# Nanobody substitutions against a bacterial DUF3846 domain-containing protein

The target was a bacterial DUF3846 domain-containing protein: MNVLIVEPEKVPREAEIGSSLKDMQEIVDGYIEAVYPYDDPVALVCNEEGKLNGLPLNRKLEDYDIIAGTFFICGLKEDNFDSLPPDLMTKYKEKFAQPEQFVRLGRSIIAVPMEPENEPKQPRQKKEPGHDER

The starting nanobody, numbered sequentially along its chain, was: QLQLVETGGGLVKPGGSLRLSCVVSGFSVRFYRMAWVRQAPGKELEWVSDIWAIFDMIYYADSVKGRFTISTDNAKNTLYLQMSSLKPEDTAVYYCARVENHNGERKVYWGQGTQVTVSS

The two are predicted to dock like this:
């Protein structure tokens, strides 16, 4: 199935993954949790124990949570997870386009945008993305 | 609006059977991890069973294994707990719950509970 993978400190990427429980666990590197924070027919699949396992903080989830570790967005069909439709792929790719880093200030954790283009910092040249499947 | 409504509790003699139902609205039981949790008089909450229907993942506490069966009916958006060979120690308020573990932070959405009393 085609999903949007969101990794810490990286721009989101489209990927084709298997639809088994083991395939999903491999993506999030552990036991999975699924949440449904949006009105669209999508699931956000993440590591069930990401914060407990010390995975890096990834993105804010709306105004009320922070997701640790790699997660992915997939579609919902009547009884199953399914490929993310192209229009929703574009929507969520844009939603998560800005990688975040998280800074502790006293007892608070604050999300800050990463440096522009998050990866290409120094040379402002357009570089072809490698054949990076991650 | 998220709602979980338990029914089917009551008074039953030891060795009897009872089926608890939890009618859910606002979300689909198939996509969420659902649980039965009970609290006996003067005791702490006890996890009884859970199901994540989309992955066919089912778990039982040792104290109920072989006597209780958890299931869902997707068409009725309902969670069930079939209880058999009931014992006095099964006497408790039984709660239907939706359980989420957001990166290890547990979030639980509770029903109102239904009383089960097993007494001779």
């Amino acid at each position: 199935m085609n999903v949007l993978i969101v990794e810490p400190e990286k721009v989101p990427r489209e990927a084709e993954i298997g639809s088994s429980l083991k395939d999903m666990q491999e993506i999030v590197d552990g036991y999975i949790e699924a949440v449904y924070p949006y009105d669209d027919p999508v699931a956000l699949v993440c590591n069930e124990e990401g914060k407990l396992n010390g995975l890096p903080l990834n993105r804010k989830l709306e105004d009320y949570d922070i997701i640790a570790g790699t997660f992915f967005i997939c579609g919902l069909k009547e009884d199953n997870f399914d490929s993310l439709p192209p229009d929703l792929m574009t929507k969520y790719k844009e939603k998560f386009a800005q990688p975040e880093q998280f800074v502790r200030l006293g007892r608070s954790i604050i999300a800050v945008p990463m440096e522009p283009e998050n990866e290409p910092k120094q040379p402002r040249q357009k570089k072809e993305p490698g054949h990076d499947e991650r | 609006q998220l709602q979980l409504v338990e029914t089917g509790g009551g008074l039953v003699k030891p060795g009897g059977s009872l089926r608890l139902s939890c009618v859910v609205s606002g979300f689909s039981v198939r996509f969420y991890r659902m649980a039965w949790v009970r609290q006996a008089p003067g005791k702490e909450l006890e996890w009884v069973s859970d199901i994540w229907a989309i992955f066919d993942m089912i778990y039982y506490a040792d104290s109920v294994k072989g006597r209780f069966t958890i299931s869902t009916d997707n068409a009725k958006n309902t969670l069930y707990l079939q209880m058999s060979s009931l014992k006095p120690e099964d006497t408790a308020v039984y709660y239907c719950a939706r359980v989420e573990n957001h990166n290890g932070e547990r979030k639980v959405y509770w029903g109102q509970g239904t009383q089960v009393t097993v007494s001779s």

All structures, and all judgments of how a substitution affected binding, came from computation rather than measurement.

## F31G

The CDR1 substitution F31G greatly reduced predicted binding relative to the starting design, which served as the template. The phenylalanine ring had rested against target Y36, L76, D79, N80 and F81, while its backbone formed a hydrogen bond to Y36. The mutant could not be placed reliably on the target, so its contacts were unknown. Glycine probably left this surface uncovered and may also have loosened the loop. The template kept F31.

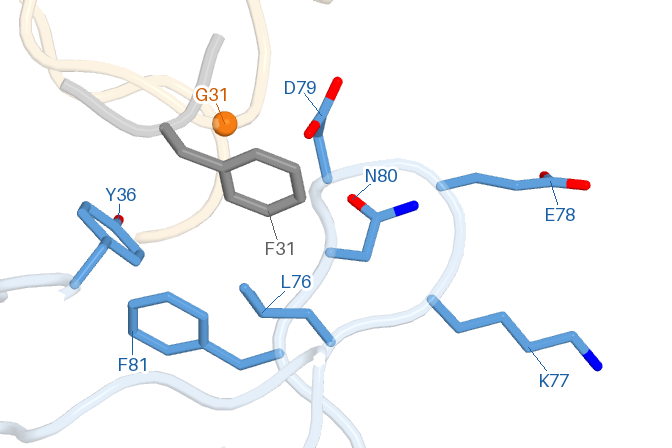
F31G, with the old side chain in gray, the new residue in orange, and target residues including Y36, L76 and F81 in blue. These views use one predicted model apiece and draw its polar contacts as dashes; some don't hold up in repeat predictions, and the text doesn't count them.

## Y32R

Predicted binding was essentially unchanged by Y32R, at the next position in CDR1. Tyrosine and arginine both lay against target Y36, which suggested that the long arginine side chain could stand in for the ring. The substitution was not carried forward.

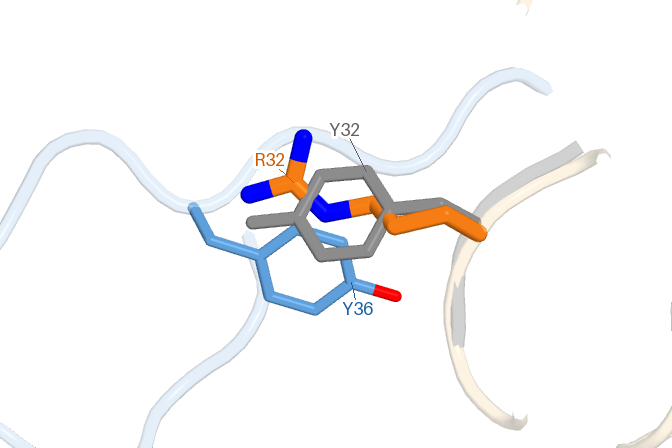
Y32R beside target Y36.

## R33G

R33G, also in CDR1, left predicted binding about the same. The arginine had formed salt bridges with target E33 and E48, whereas glycine made no lasting contact. Elsewhere, binder F55 and M57 gained contacts along target I32 to A34, while binder F31, W52 and H102 lost some of theirs. The salt bridges may have contributed little, or the rearrangement may have offset their loss. The template retained R33.

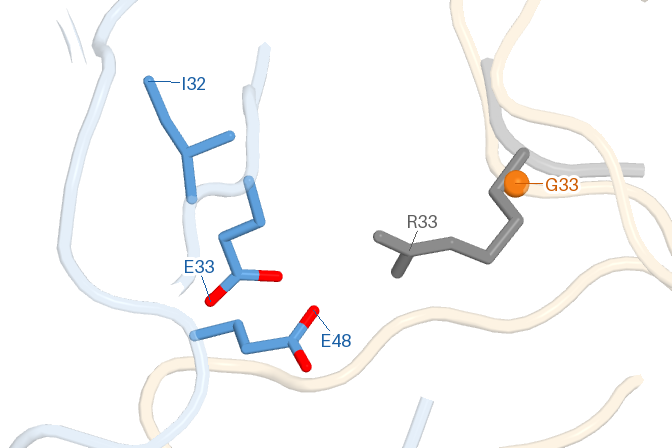
R33G with target I32, E33 and E48.

## E105D

Shortening an acidic CDR3 side chain with E105D made no appreciable difference to predicted binding. The aspartate gained a salt bridge with target K51 but, like the glutamate, sat near the negatively charged target D65. An exposed ion pair competes with water, which may explain why the new bridge brought no benefit. E105 was kept.

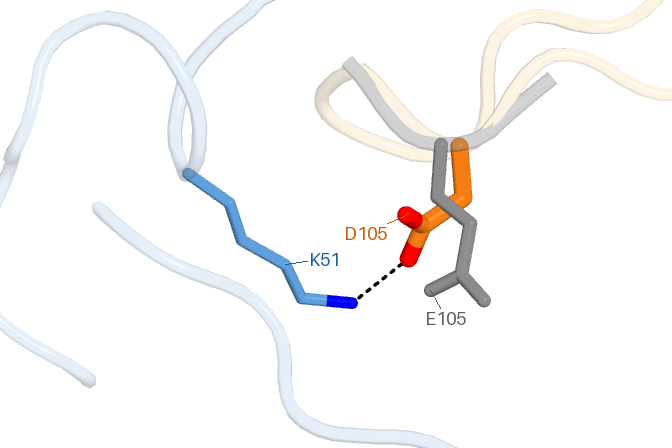
E105D near target K51.

## N101V

The CDR3 mutant N101V was comparable to the template in predicted binding. Valine still touched target E48 but lacked the asparagine's hydrogen bond to it, as well as the backbone hydrogen bond to target E33. Nearby, binder N103 lost its bonds to the backbone of target N47 and K51. These polar contacts appeared dispensable in this setting, and the template stayed as it was.

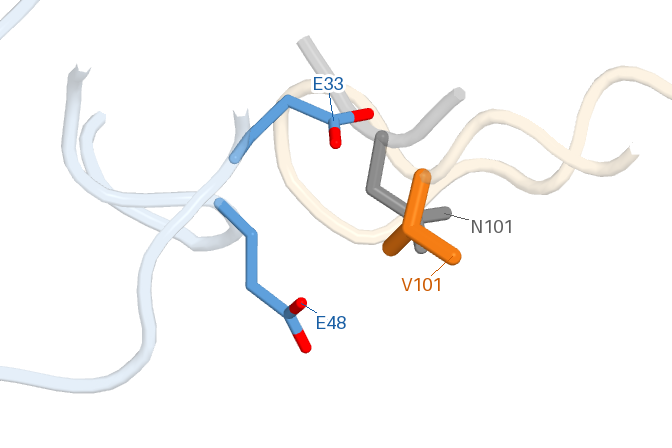
N101V with target E33 and E48.

## I54L

In CDR2, I54L improved predicted binding. Isoleucine had contacted target N80 and F81, whereas leucine contacted only F81 in this model. The contacts alone did not explain the gain, although moving the branch point away from the backbone may have let the side chain sit more comfortably against the aromatic ring. This mutant became the template.

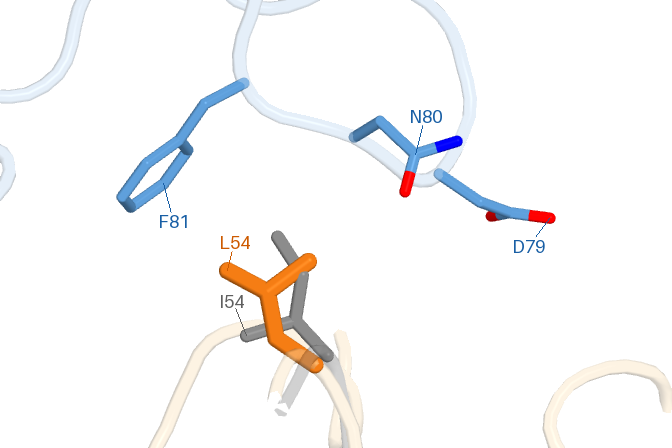
I54L alongside target D79, N80 and F81.

## R30N

Predicted binding was reduced by R30N in CDR1. The arginine had lain along target D79 and formed hydrogen bonds to its backbone and to target N80. Asparagine held no stable contact, probably because it was too short to reach the same partners. A new hydrogen bond from binder N74 to target D79 and a contact between binder L54 and target N80 did not make up the difference, so R30 was retained.

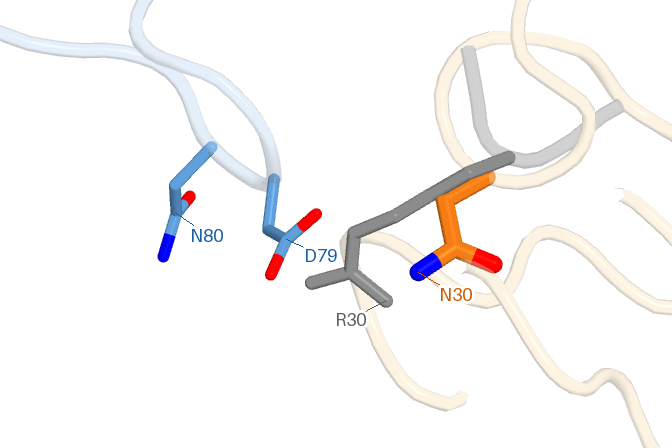
R30N with target D79 and N80.

## F31L

Exchanging an aromatic CDR1 side chain for an aliphatic one, F31L, improved predicted binding. Leucine preserved the backbone hydrogen bond to target Y36 and the contacts with Y36, L76 and D79, but no longer reached N80 or F81. Binder S28 also gained a hydrogen bond to target D79. The smaller hydrophobic residue may have fitted this site better and allowed CDR1 to settle against it. F31L joined I54L in the template.

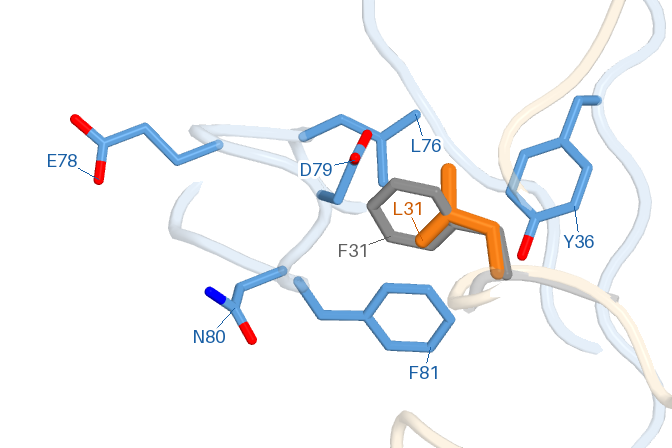
F31L among target Y36, L76, D79, N80 and F81.

## E100Q

With E100Q in CDR3, predicted binding improved. The glutamate had only grazed target E33, whereas glutamine lay against it and formed a hydrogen bond. Binder H102 also engaged target E33, and binder N103 reached target E49, although binder W52 and N101 gave up some contacts. Replacing a carboxylate with a neutral amide probably relieved repulsion from target E33 while supplying a hydrogen bond donor. The substitution was carried forward.

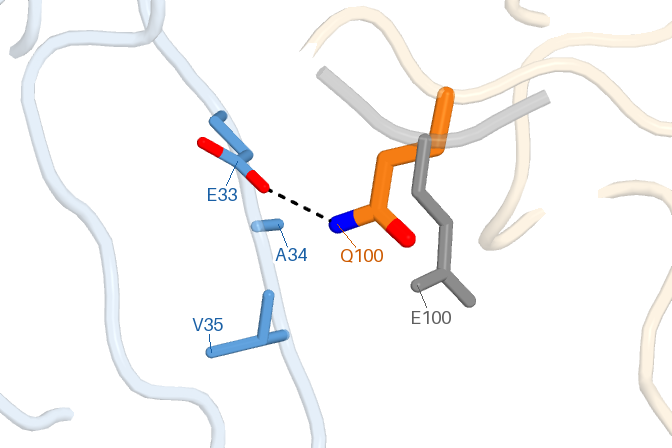
E100Q beside target E33, A34 and V35.

## L31F

Restoring phenylalanine in CDR1, L31F, sharply reduced predicted binding. The backbone hydrogen bond to target Y36 survived, but the ring lay against target L76 and the stretch from E78 to F81, without the packing that leucine had made with Y36. In CDR3, binder H102 and N103 lost their packing against target E33 and E49, respectively. The bulkier residue may have shifted the whole nanobody, so that touching more of the target locally meant a poorer fit overall. Leucine remained in the template.

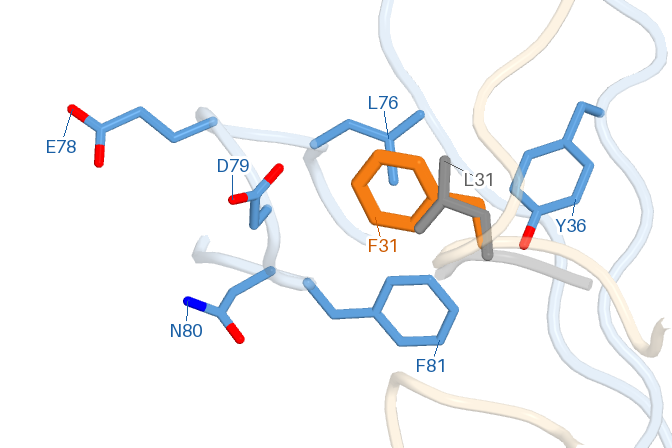
L31F with target Y36, L76 and E78 to F81.

## R33H

The CDR1 substitution R33H had little effect on predicted binding. In this template the arginine formed a salt bridge with target E48. Histidine made no persistent contact, while binder N101 came to rest against that glutamate. Together with R33G, this suggested that a salt bridge from this position was not needed. The substitution was not adopted.

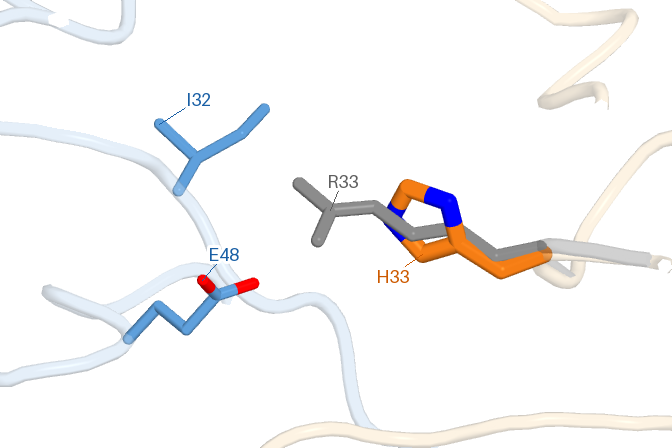
R33H with target I32 and E48.

## F55E

Introducing a charge into CDR2 with F55E reduced predicted binding. Phenylalanine had covered a hydrophobic patch formed by target L21 and M24, both helical, and the strand residues I32 and F81. Glutamate kept only the contact with F81. A carboxylate is costly to remove from water and offers little to such a surface, which probably accounted for the result. The template kept F55.

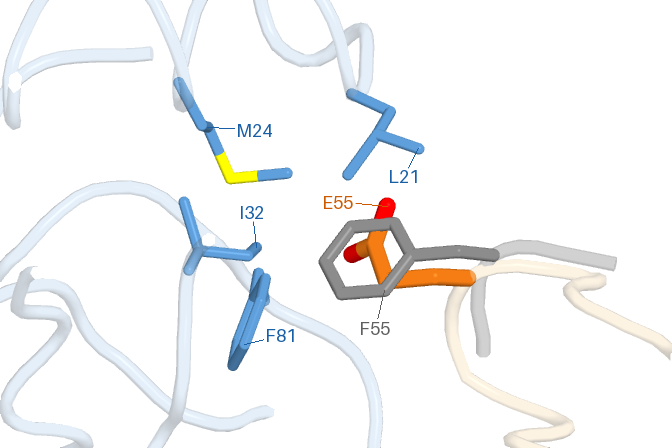
F55E with target L21, M24, I32 and F81.

## L31I

Predicted binding was reduced when L31I replaced the CDR1 leucine with its isomer. Isoleucine touched the same target residues, Y36, L76 and D79, and kept the backbone hydrogen bond, so the local contacts did not explain the outcome. Farther away, binder Q100 lost its hydrogen bond and packing with target E33. Branching next to the backbone may have altered the loop enough to disturb CDR3. L31 was retained.

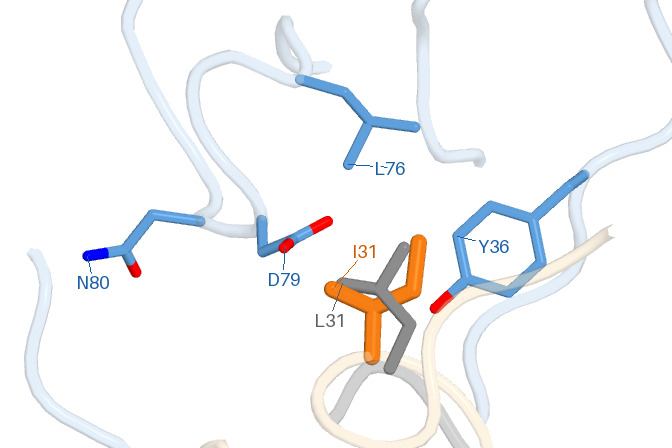
L31I among target Y36, L76, D79 and N80.

## N103E

The CDR3 mutant N103E showed improved predicted binding. Like asparagine, glutamate formed a main-chain hydrogen bond with target E48, lay against E49 and K51, and bonded to the backbone of G50 and K51. It additionally reached the backbone of target L52. Because target G50 to L52 begin a helical segment, the carboxylate plausibly capped its exposed amide groups, a favorable setting for a negative charge. This mutant became the template.

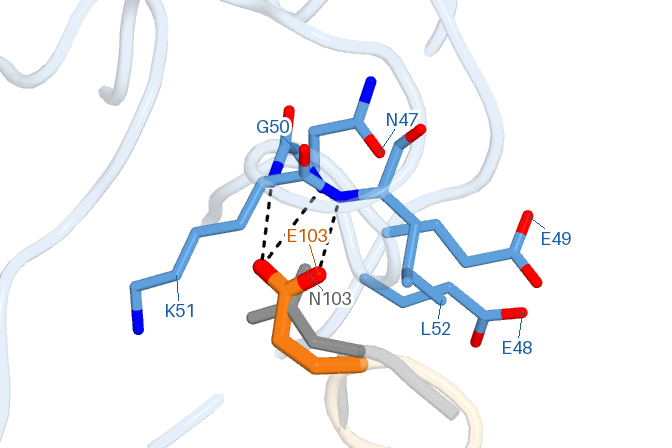
N103E beside target residues N47 to L52.

## W52G

Removing the CDR2 tryptophan with W52G greatly reduced predicted binding. The indole had rested on the target strand at I32 and A34, and glycine maintained no contact in its place. The large ring probably shielded this strand from water and may also have supported the shape of CDR2. W52 was kept.

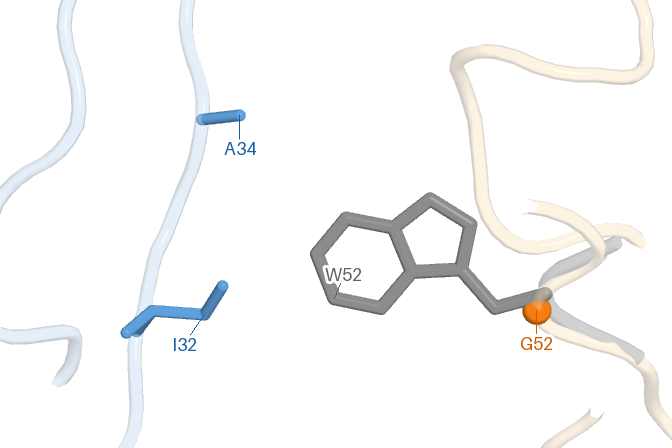
W52G with target I32 and A34.

## F31L+I54L+E100Q+N103E

The best design overall combined F31L+I54L+E100Q+N103E. Its predicted binding was greatly improved over the start, and its interface was modelled with confidence.

Its sequence was: QLQLVETGGGLVKPGGSLRLSCVVSGFSVRLYRMAWVRQAPGKELEWVSDIWALFDMIYYADSVKGRFTISTDNAKNTLYLQMSSLKPEDTAVYYCARVQNHEGERKVYWGQGTQVTVSS

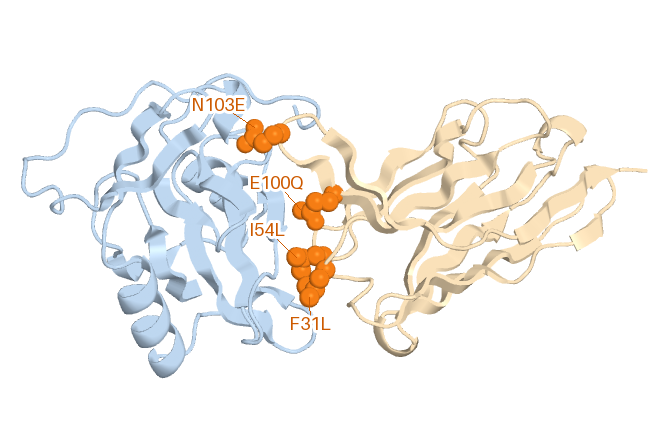
The whole final complex, with the target in pale blue, the binder in pale orange, and the side chains of F31L+I54L+E100Q+N103E as orange spheres.

The predictions favored a binder with well-fitted hydrophobic side chains in CDR1 and CDR2. At binder position 31, facing target Y36, L76 and D79, leucine was preferred to phenylalanine or isoleucine, and at position 54, beside target F81, leucine was preferred to isoleucine. Large aromatic residues suited position 52, over target I32 and A34, and position 55, on the patch around target L21 and M24.

Around these residues, the predictions favored precisely placed polar groups: a long hydrogen bond donor at binder position 30 for target D79 and N80, a neutral amide at 100 for target E33, and a carboxylate at 103 for the backbone of target G50 to L52. Binder positions 32, 33, 101 and 105 tolerated the substitutions tested, even when salt bridges were gained or lost. The choices to avoid, according to the models, were glycine at 31 or 52, a shorter amide at 30, and a negative charge at 55 or 100.